User: The target is an mRNA interferase from bacteria.

Target sequence: MTLRIDHGALLVADLSPRRGTEAGKLRPVVVLQTDLLNRTGHPSTWVVPCTTRLTGESLLRVCLPAGSAGNDRECEVMIDQSRAVDNRRLRRRLGQLPPALLREVKEKIRRLGDL

Starting nanobody, numbered sequentially: QVQLQESGGGLVQPGGSLRLSCAASGFTFSDHIMYWVRQAPEKGLEWVSTITEDGSSKYYKDSVKGRFTVSRDNAKNTLYLQMNSLKPEDAAQYYCARRNYEQPGSYYRGQGTQVTVSS

Backbone model:
């Protein structure tokens, strides 16, 4: 099946450069990109990566409790690490952020950009 | 000092039920997301269930959905796991857990309570 890229989805992405036959580093990412663009087949996606290196910091992090978005482990969305990635780096869908958590991610992204 | 004490485990037949309890002290219980995790012999810890601070959201590992129900009573500082339709693969030591902000990536947990499912 074709990977479905939706605003607020949690996907697995390969964010490390490949070297020879070595697999890259896989990391959960939240899709921030609007569905207006996602539905066009645009070849890159604006995402926000997550980490299991938990800090408890609230300004630049949003906690995703285990199970909340299809993640098996508690993780933190790293607000200051947003980036565009080539769609070929997106591997599979884990789930969807609950509306409240997605709003928190968007609010912190908005604040980071002084918007 | 964070303290968690699990109880309510025991021996049941397949299809049986158990209710686990976790008594919490040494921290403001209602400020924290709580987890149930389990460990079978010679296996790593496995996440089972999550409940948010006020109990408004609950999440489950797919293999226990529909059979297990997590709940909390913040007035009594107690976390619960109702386990129905138990299967042999559910046999494990069960722990309640809380995130350890002082040591990122680690969790506080109690000594656990044993669940055994046998025919």
């Amino acid at each position: 099946m074709t990977l479905r890229i939706d605003h607020g989805a949690l996907l697995v992405a390969d964010l490390s450069p490949r070297r020879g036959t070595e697999a890259g580093k896989l990391r959960p990412v939240v899709v921030l990109q609007t569905d207006l663009l996602n539905r066009t087949g645009h070849p890159s996606t604006w995402v926000v990566p997550c980490t299991t290196r938990l800090t408890g910091e609230s300004l630049l992090r949003v906690c995703l409790p285990a199970g909340s978005a299809g993640n098996d482990r508690e993780c933190e969305v790293m607000i200051d690490q947003s980036r565009a990635v080539d769609n070929r780096r997106l591997r599979r869908r884990l789930g969807q952020l609950p509306p409240a958590l997605l709003r928190e991610v968007k609010e912190k992204i908005r604040r980071l950009g002084d918007l | 000092q964070v303290q968690l004490q699990e109880s309510g485990g025991g021996l049941v037949q397949p299809g049986g039920s158990l209710r686990l309890s976790c008594a919490a002290s040494g921290f403001t219980f209602s400020d924290h997301i709580m987890y149930w995790v389990r460990q079978a012999p010679e296996k790593g810890l496995e996440w089972v269930s999550t409940i948010t601070e006020d109990g408004s959201s609950k999440y489950y590992k797919d293999s226990v959905k529909g059979r297990f129900t997590v709940s909390r009573d913040n007035a009594k500082n107690t976390l619960y796991l109702q386990m129905n339709s138990l299967k042999p693969e559910d046999a494990a030591q069960y722990y309640c857990a809380r995130r350890n902000y002082e040591q990122p990536g680690s969790y506080y947990r109690g000594q656990g309570t044993q669940v055994t499912v046998s025919s």

All structures and outcomes here are computed predictions, not measurements.

The first candidate puts tyrosine in place of Thr50 and glutamate in place of Tyr107 in the binder. The originals hydrogen-bond to the target's Ala66 backbone and Glu74, respectively. What does this do to binding?

Reply: It greatly impairs predicted binding, so the starting design remains the template. No reliable pose emerges. Tyrosine may crowd the target's backbone, and glutamate may repel its Glu74.

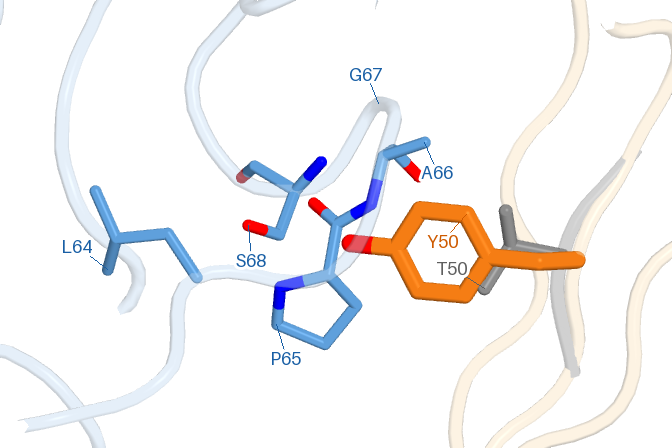
Tyrosine in place of Thr50 near target Ala66, with the old side chain gray, the new orange and target residues blue. Each close-up shows one of several predicted models, with close polar atoms joined by dashes; some don't hold up in repeat predictions, and the text doesn't count them.

User: Categorise proline in place of Tyr59, serine in place of Gly105 and phenylalanine in place of Tyr107. On the target, Tyr59 rests against Gly67 and Ser68, Gly105 grazes Thr52 and Leu54, and Tyr107 bonds to Glu74.

Reply: Strongly affinity-reducing in the prediction, with no dependable pose. Losing an aromatic surface at 59 and a hydrogen-bonding hydroxyl at 107 could both contribute.

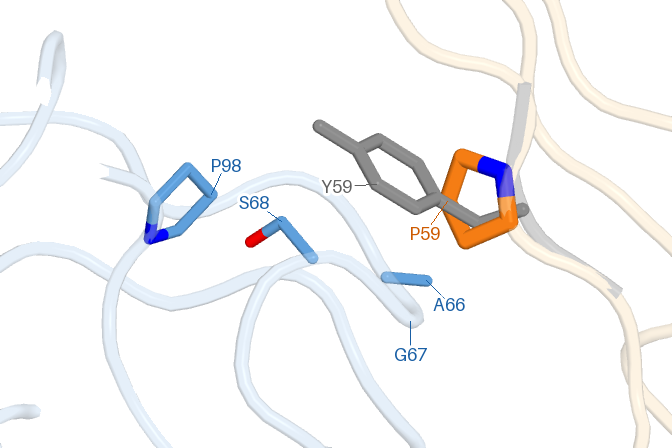
Proline in place of Tyr59, near target Gly67 and Ser68.

User: Take tyrosine in place of His32, arginine in place of Gln103 and glycine in place of Pro104. Only Pro104, in CDR3, has a steady contact, against target Leu54. Improvement or liability?

Reply: A large predicted improvement, and this becomes the template. Gly104 forms a backbone-to-backbone hydrogen bond with target Leu54, while the other two make no lasting contact. Binder Tyr101 gains packing against target Leu54 and Thr55 and a hydrogen bond to Glu74. Binder Tyr107 loses its bond to that glutamate, and Arg99 its salt bridge to target Glu76.

Glycine has the flexibility and backbone NH that proline lacks, which may let CDR3 settle closer, though no swap is isolated.

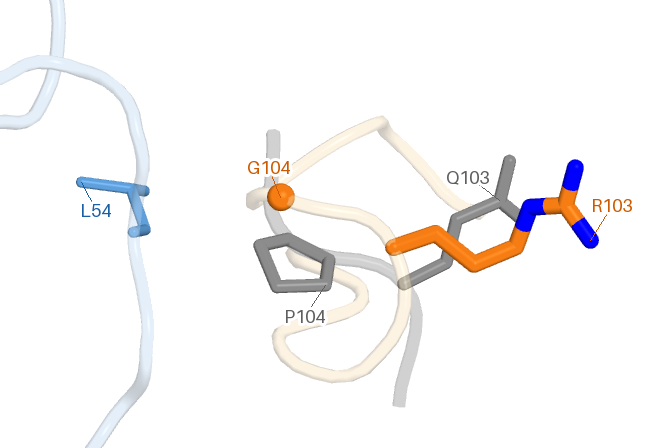
Glycine in place of Pro104 and arginine in place of Gln103, with target Leu54.

User: Next come methionine in place of Tyr101, phenylalanine in place of Gly104 and isoleucine in place of Gly105. All three originals touch target Leu54, Gly105 only faintly, and Tyr101 also meets target Thr55, Gly56 and Glu74. Does this at least match the template?

Reply: No, it is predicted to fall far short, without a trustworthy pose. Methionine lacks tyrosine's ring and hydroxyl, and bulk replacing the glycines may distort the loop.

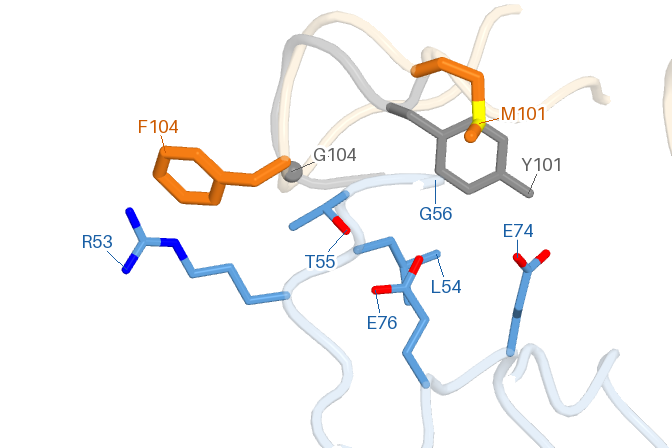
Methionine in place of Tyr101 and phenylalanine in place of Gly104, near target Leu54 and Glu74.

User: With serine in place of Asp31 in CDR1 and glutamine in place of Glu53 in CDR2, is affinity lost? Neither original steadily touches the target.

Reply: No, predicted affinity rises, and both swaps join the template. The new residues make no steady contact either, so contacts don't explain the gain from removing these two negative charges.

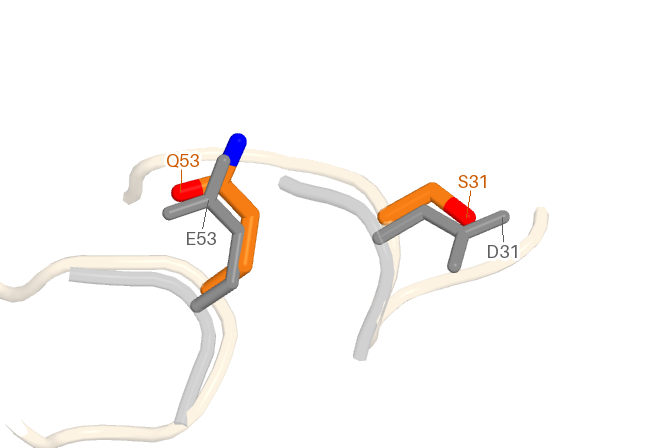
Serine in place of Asp31 and glutamine in place of Glu53.

User: Ile33 lies against target Pro65, and Gly105 brushes target Leu54. With leucine in place of Ile33 and lysine in place of Gly105, is the binder less sticky?

Reply: Yes, much less, as modelled. Leu33 still meets Pro65, while Lys105 presses against target Thr52 and Arg53. Binder Arg99 and Tyr107 gain polar links to target Glu74, but Tyr101 loses its hydrogen bond there and its packing against target Leu54 and Thr55. Repulsion between lysine and Arg53 may displace the loop.

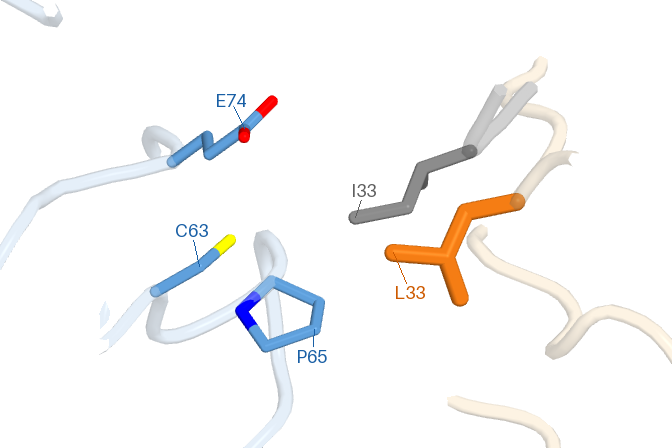
Leucine in place of Ile33, near target Pro65.

User: Explain what arginine in place of binder Thr52 and threonine in place of Tyr59 do. In CDR2, the first original skims target Pro65, and the second covers target Gly67 and Ser68.

Reply: They severely impair computed binding and leave the pose uncertain. Threonine probably covers less of that target loop, and arginine may be hard to accommodate.

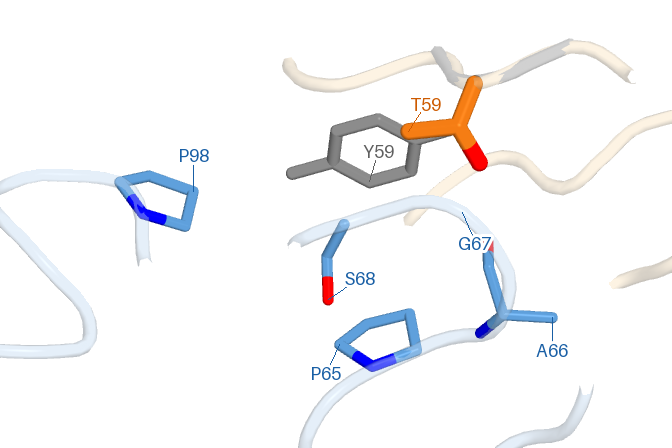
Threonine in place of Tyr59, near target Gly67 and Ser68.

User: How would you categorise glutamine in place of Arg103, which has no steady contact, with aspartate in place of Gly105, which grazes target Leu54?

Reply: Sharply affinity-reducing, by prediction. Gln103 stays uninvolved, and Asp105 only brushes target Thr52 and Arg73. Packing against target Glu74 passes from binder Tyr101 to Arg99, suggesting an unfavorable shift in CDR3.

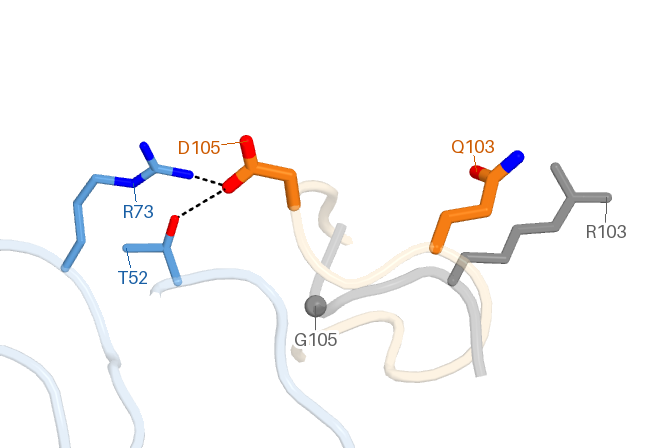
Aspartate in place of Gly105 and glutamine in place of Arg103, with target Thr52 and Arg73.

User: Is serine in place of Arg99, with glutamine in place of Arg103, an improvement or a liability? Arg99 leans on target Leu54 close to target Arg73, while Arg103 has no steady partner.

Reply: It improves predicted binding, and this is the new template. Ser99 hydrogen-bonds to target Glu74, and Gln103 remains free. Removing a positive charge beside Arg73 plausibly helps. Since the previous candidate also carries Gln103, aspartate looks the likelier problem there.

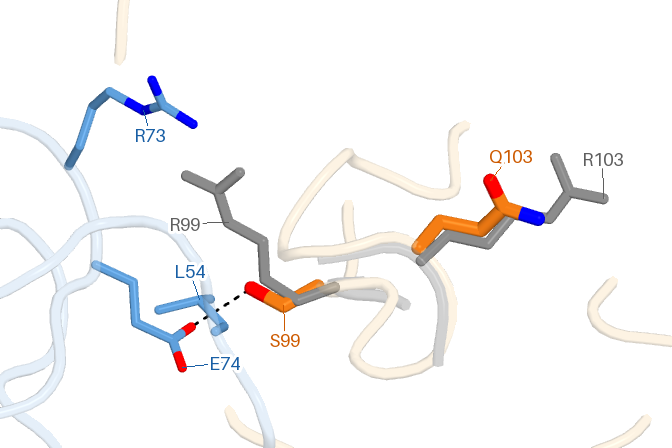
Serine in place of Arg99 and glutamine in place of Arg103, with target Arg73 and Glu74.

User: Consider phenylalanine in place of Tyr35, glycine in place of Ser99 and threonine in place of Gly104. Tyr35 touches target Ala66 and, like Ser99, hydrogen-bonds to target Glu74. Gly104 bonds to target Leu54. Does this clear the template's bar?

Reply: No, it is expected to fall well short, and no clear pose emerges. Two hydroxyls serving Glu74 disappear, and branched threonine may strain the loop.

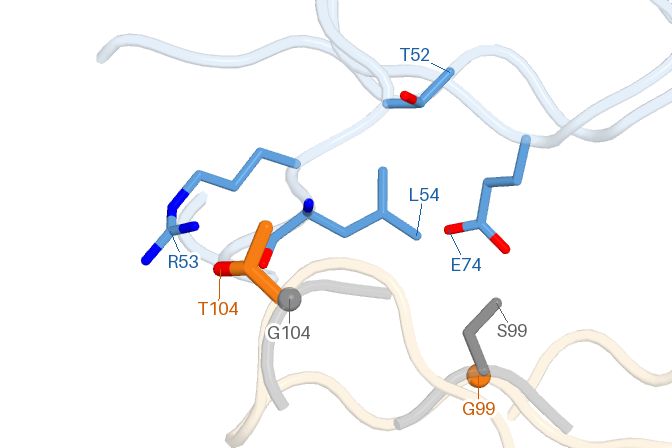
Threonine in place of Gly104 and glycine in place of Ser99, near target Leu54 and Glu74.

User: Does tryptophan in place of Tyr59, with isoleucine in place of Gly104, cost affinity? Tyr59 covers target Gly67 and Ser68, and Gly104 holds target Leu54's backbone.

Reply: Yes, much predicted affinity is lost. Trp59 keeps both contacts and adds target Pro65. Ile104 meets target Arg53 but loses the backbone bond, and binder Tyr101 stops packing against target Glu74. The disturbance in CDR3 may outweigh any added aromatic contact.

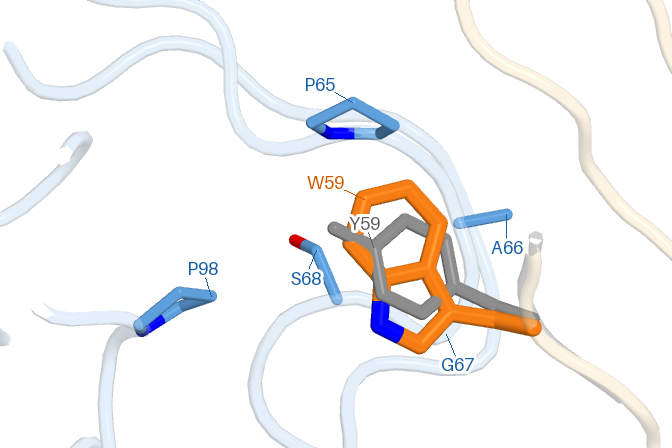
Tryptophan in place of Tyr59, near target Pro65, Gly67 and Ser68.

User: With arginine in place of Ser99 and proline in place of Gly104, does stickiness drop? The current residues hydrogen-bond to target Glu74 and Leu54, respectively.

Reply: Yes, steeply in the prediction. Arg99 touches both and forms a salt bridge with Glu74, but Pro104 hardly reaches Leu54. Binder Tyr101 loses packing against target Thr55 and Glu74, as does framework Trp47 against target Asp72. A salt bridge apparently cannot compensate for the looser fit.

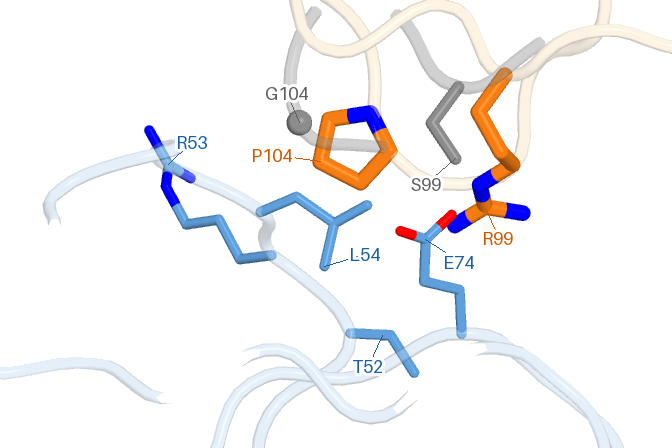
Arginine in place of Ser99 and proline in place of Gly104, near target Leu54 and Glu74.

User: What do tryptophan in place of Thr50 and alanine in place of Tyr59 do to binding? Thr50 bonds to target Ala66's backbone, and Tyr59 lies over target Gly67 and Ser68.

Reply: They greatly impair modelled binding, leaving no settled pose. Tryptophan is probably too large for threonine's spot, and alanine too small to cover the loop.

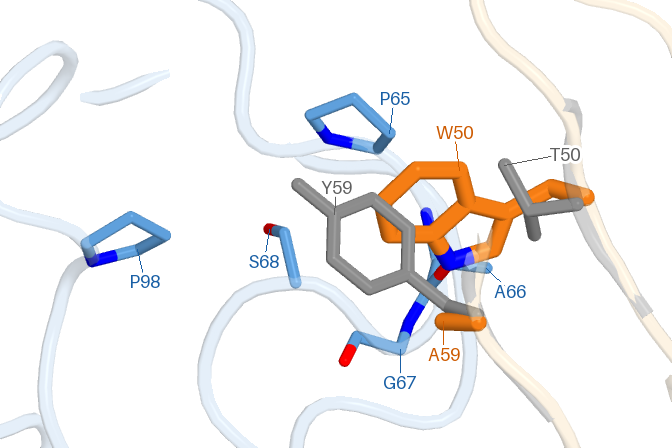
Tryptophan in place of Thr50 and alanine in place of Tyr59, near target Ala66 through Ser68.

User: Categorise histidine in place of Tyr59, methionine in place of Ser99 and glutamate in place of Gly105. On the target, Tyr59 covers Gly67 and Ser68, Ser99 bonds to Glu74, and Gly105 skims Thr52, Leu54 and Arg73.

Reply: Strongly affinity-reducing, as computed, with the pose unresolved. Methionine cannot replace serine's hydrogen bond, and glutamate may crowd the loop, but their effects can't be separated from histidine's.

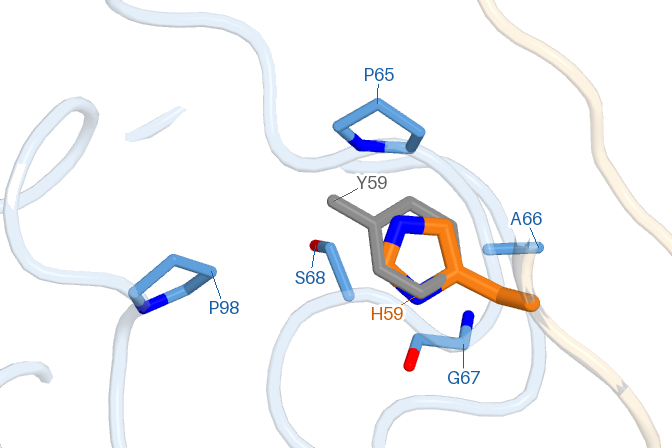
Histidine in place of Tyr59, near target Gly67 and Ser68.

User: Do leucine in place of Thr50 and glycine in place of Tyr101 help or hurt? Thr50 bonds to target Ala66, while Tyr101 spans target Leu54 through Gly56 and bonds to Glu74.

Reply: They are a major predicted liability, with no reliable pose. Losing two hydrogen-bonding groups and a broadly packed ring likely weakens both the CDR2 and CDR3 contacts.

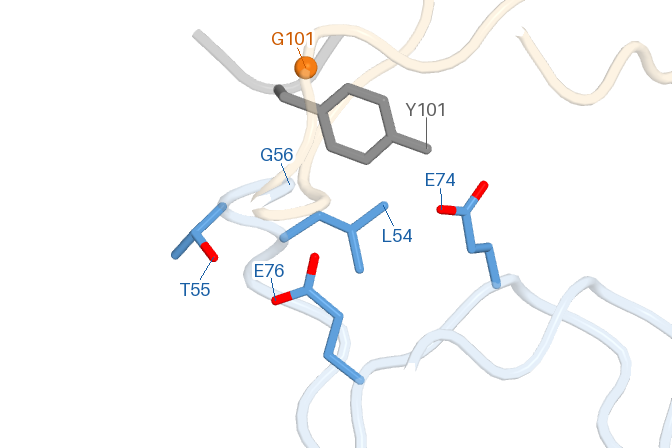
Glycine in place of Tyr101, near target Leu54, Thr55, Gly56 and Glu74.

User: Is histidine in place of Tyr59, with leucine in place of Gly104, at least as good as the template? Tyr59 contacts target Gly67 and Ser68, and Gly104 bonds to target Leu54.

Reply: No, the prediction puts it far below, without a convincing pose. Histidine offers a smaller ring, and leucine may disfavor the backbone shape that glycine allows.

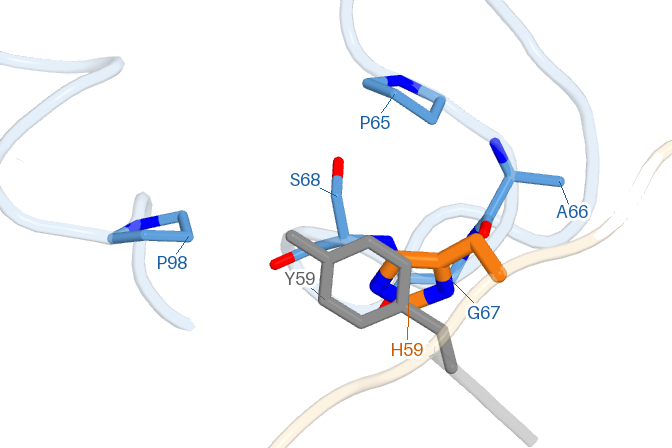
Histidine in place of Tyr59, beside target Pro65 through Ser68.

User: Is affinity lost with leucine in place of Tyr59 and threonine in place of Gly105? Tyr59 rests on target Gly67 and Ser68, and Gly105 grazes target Thr52, Leu54 and Arg73.

Reply: Yes, predicted affinity falls sharply, and the pose is uncertain. Leucine lacks a flat face to lay against the target loop, and threonine may restrict CDR3.

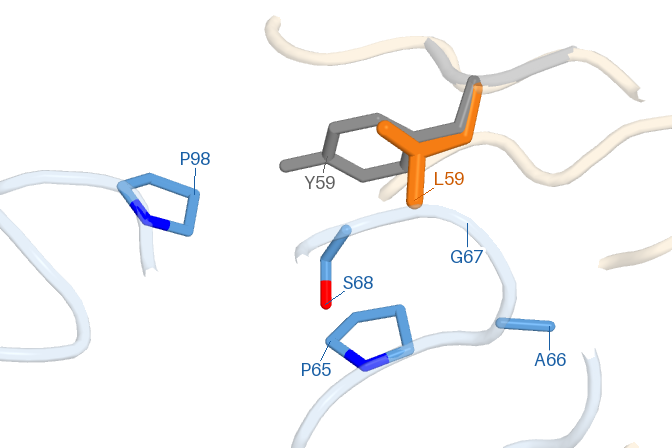
Leucine in place of Tyr59, near target Gly67 and Ser68.

User: Which design is best overall, and what does this target want?

Reply: The best is the current template, predicted to bind far better than the start. It carries Ser31, Tyr32, Gln53, Ser99 and Gly104, with position 103 back to glutamine.

Final sequence: QVQLQESGGGLVQPGGSLRLSCAASGFTFSSYIMYWVRQAPEKGLEWVSTITQDGSSKYYKDSVKGRFTVSRDNAKNTLYLQMNSLKPEDAAQYYCARSNYEQGGSYYRGQGTQVTVSS

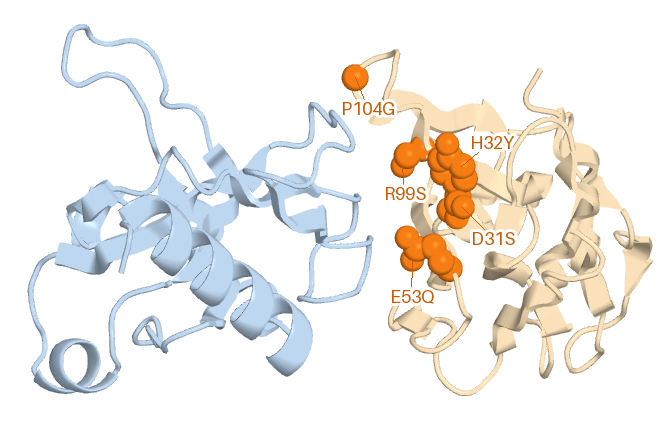
The final complex, with the target pale blue, the binder pale orange and side chains differing from the start as orange spheres.

The predictions favor a binder that holds two neighboring patches. At the target's Pro65 to Ser68 loop, they favor hydrophobic Ile33, aromatic Tyr35, Trp47 and Tyr59, and small Thr50 bonding to the backbone. At the target's Leu54 to Gly56 loop, they favor the ring of binder Tyr101 and a backbone bond from Gly104. Between these, target Glu74 takes hydrogen bonds from three hydroxyl-bearing binder residues: Tyr35, Ser99 and Tyr101.

They disfavor bulk at binder position 50, replacing Tyr59 or Tyr101, and side chains at 104 or 105, with positive charge near target Arg53 or Arg73 a likely further cost. Because every candidate combines swaps, these preferences for individual positions remain inferences.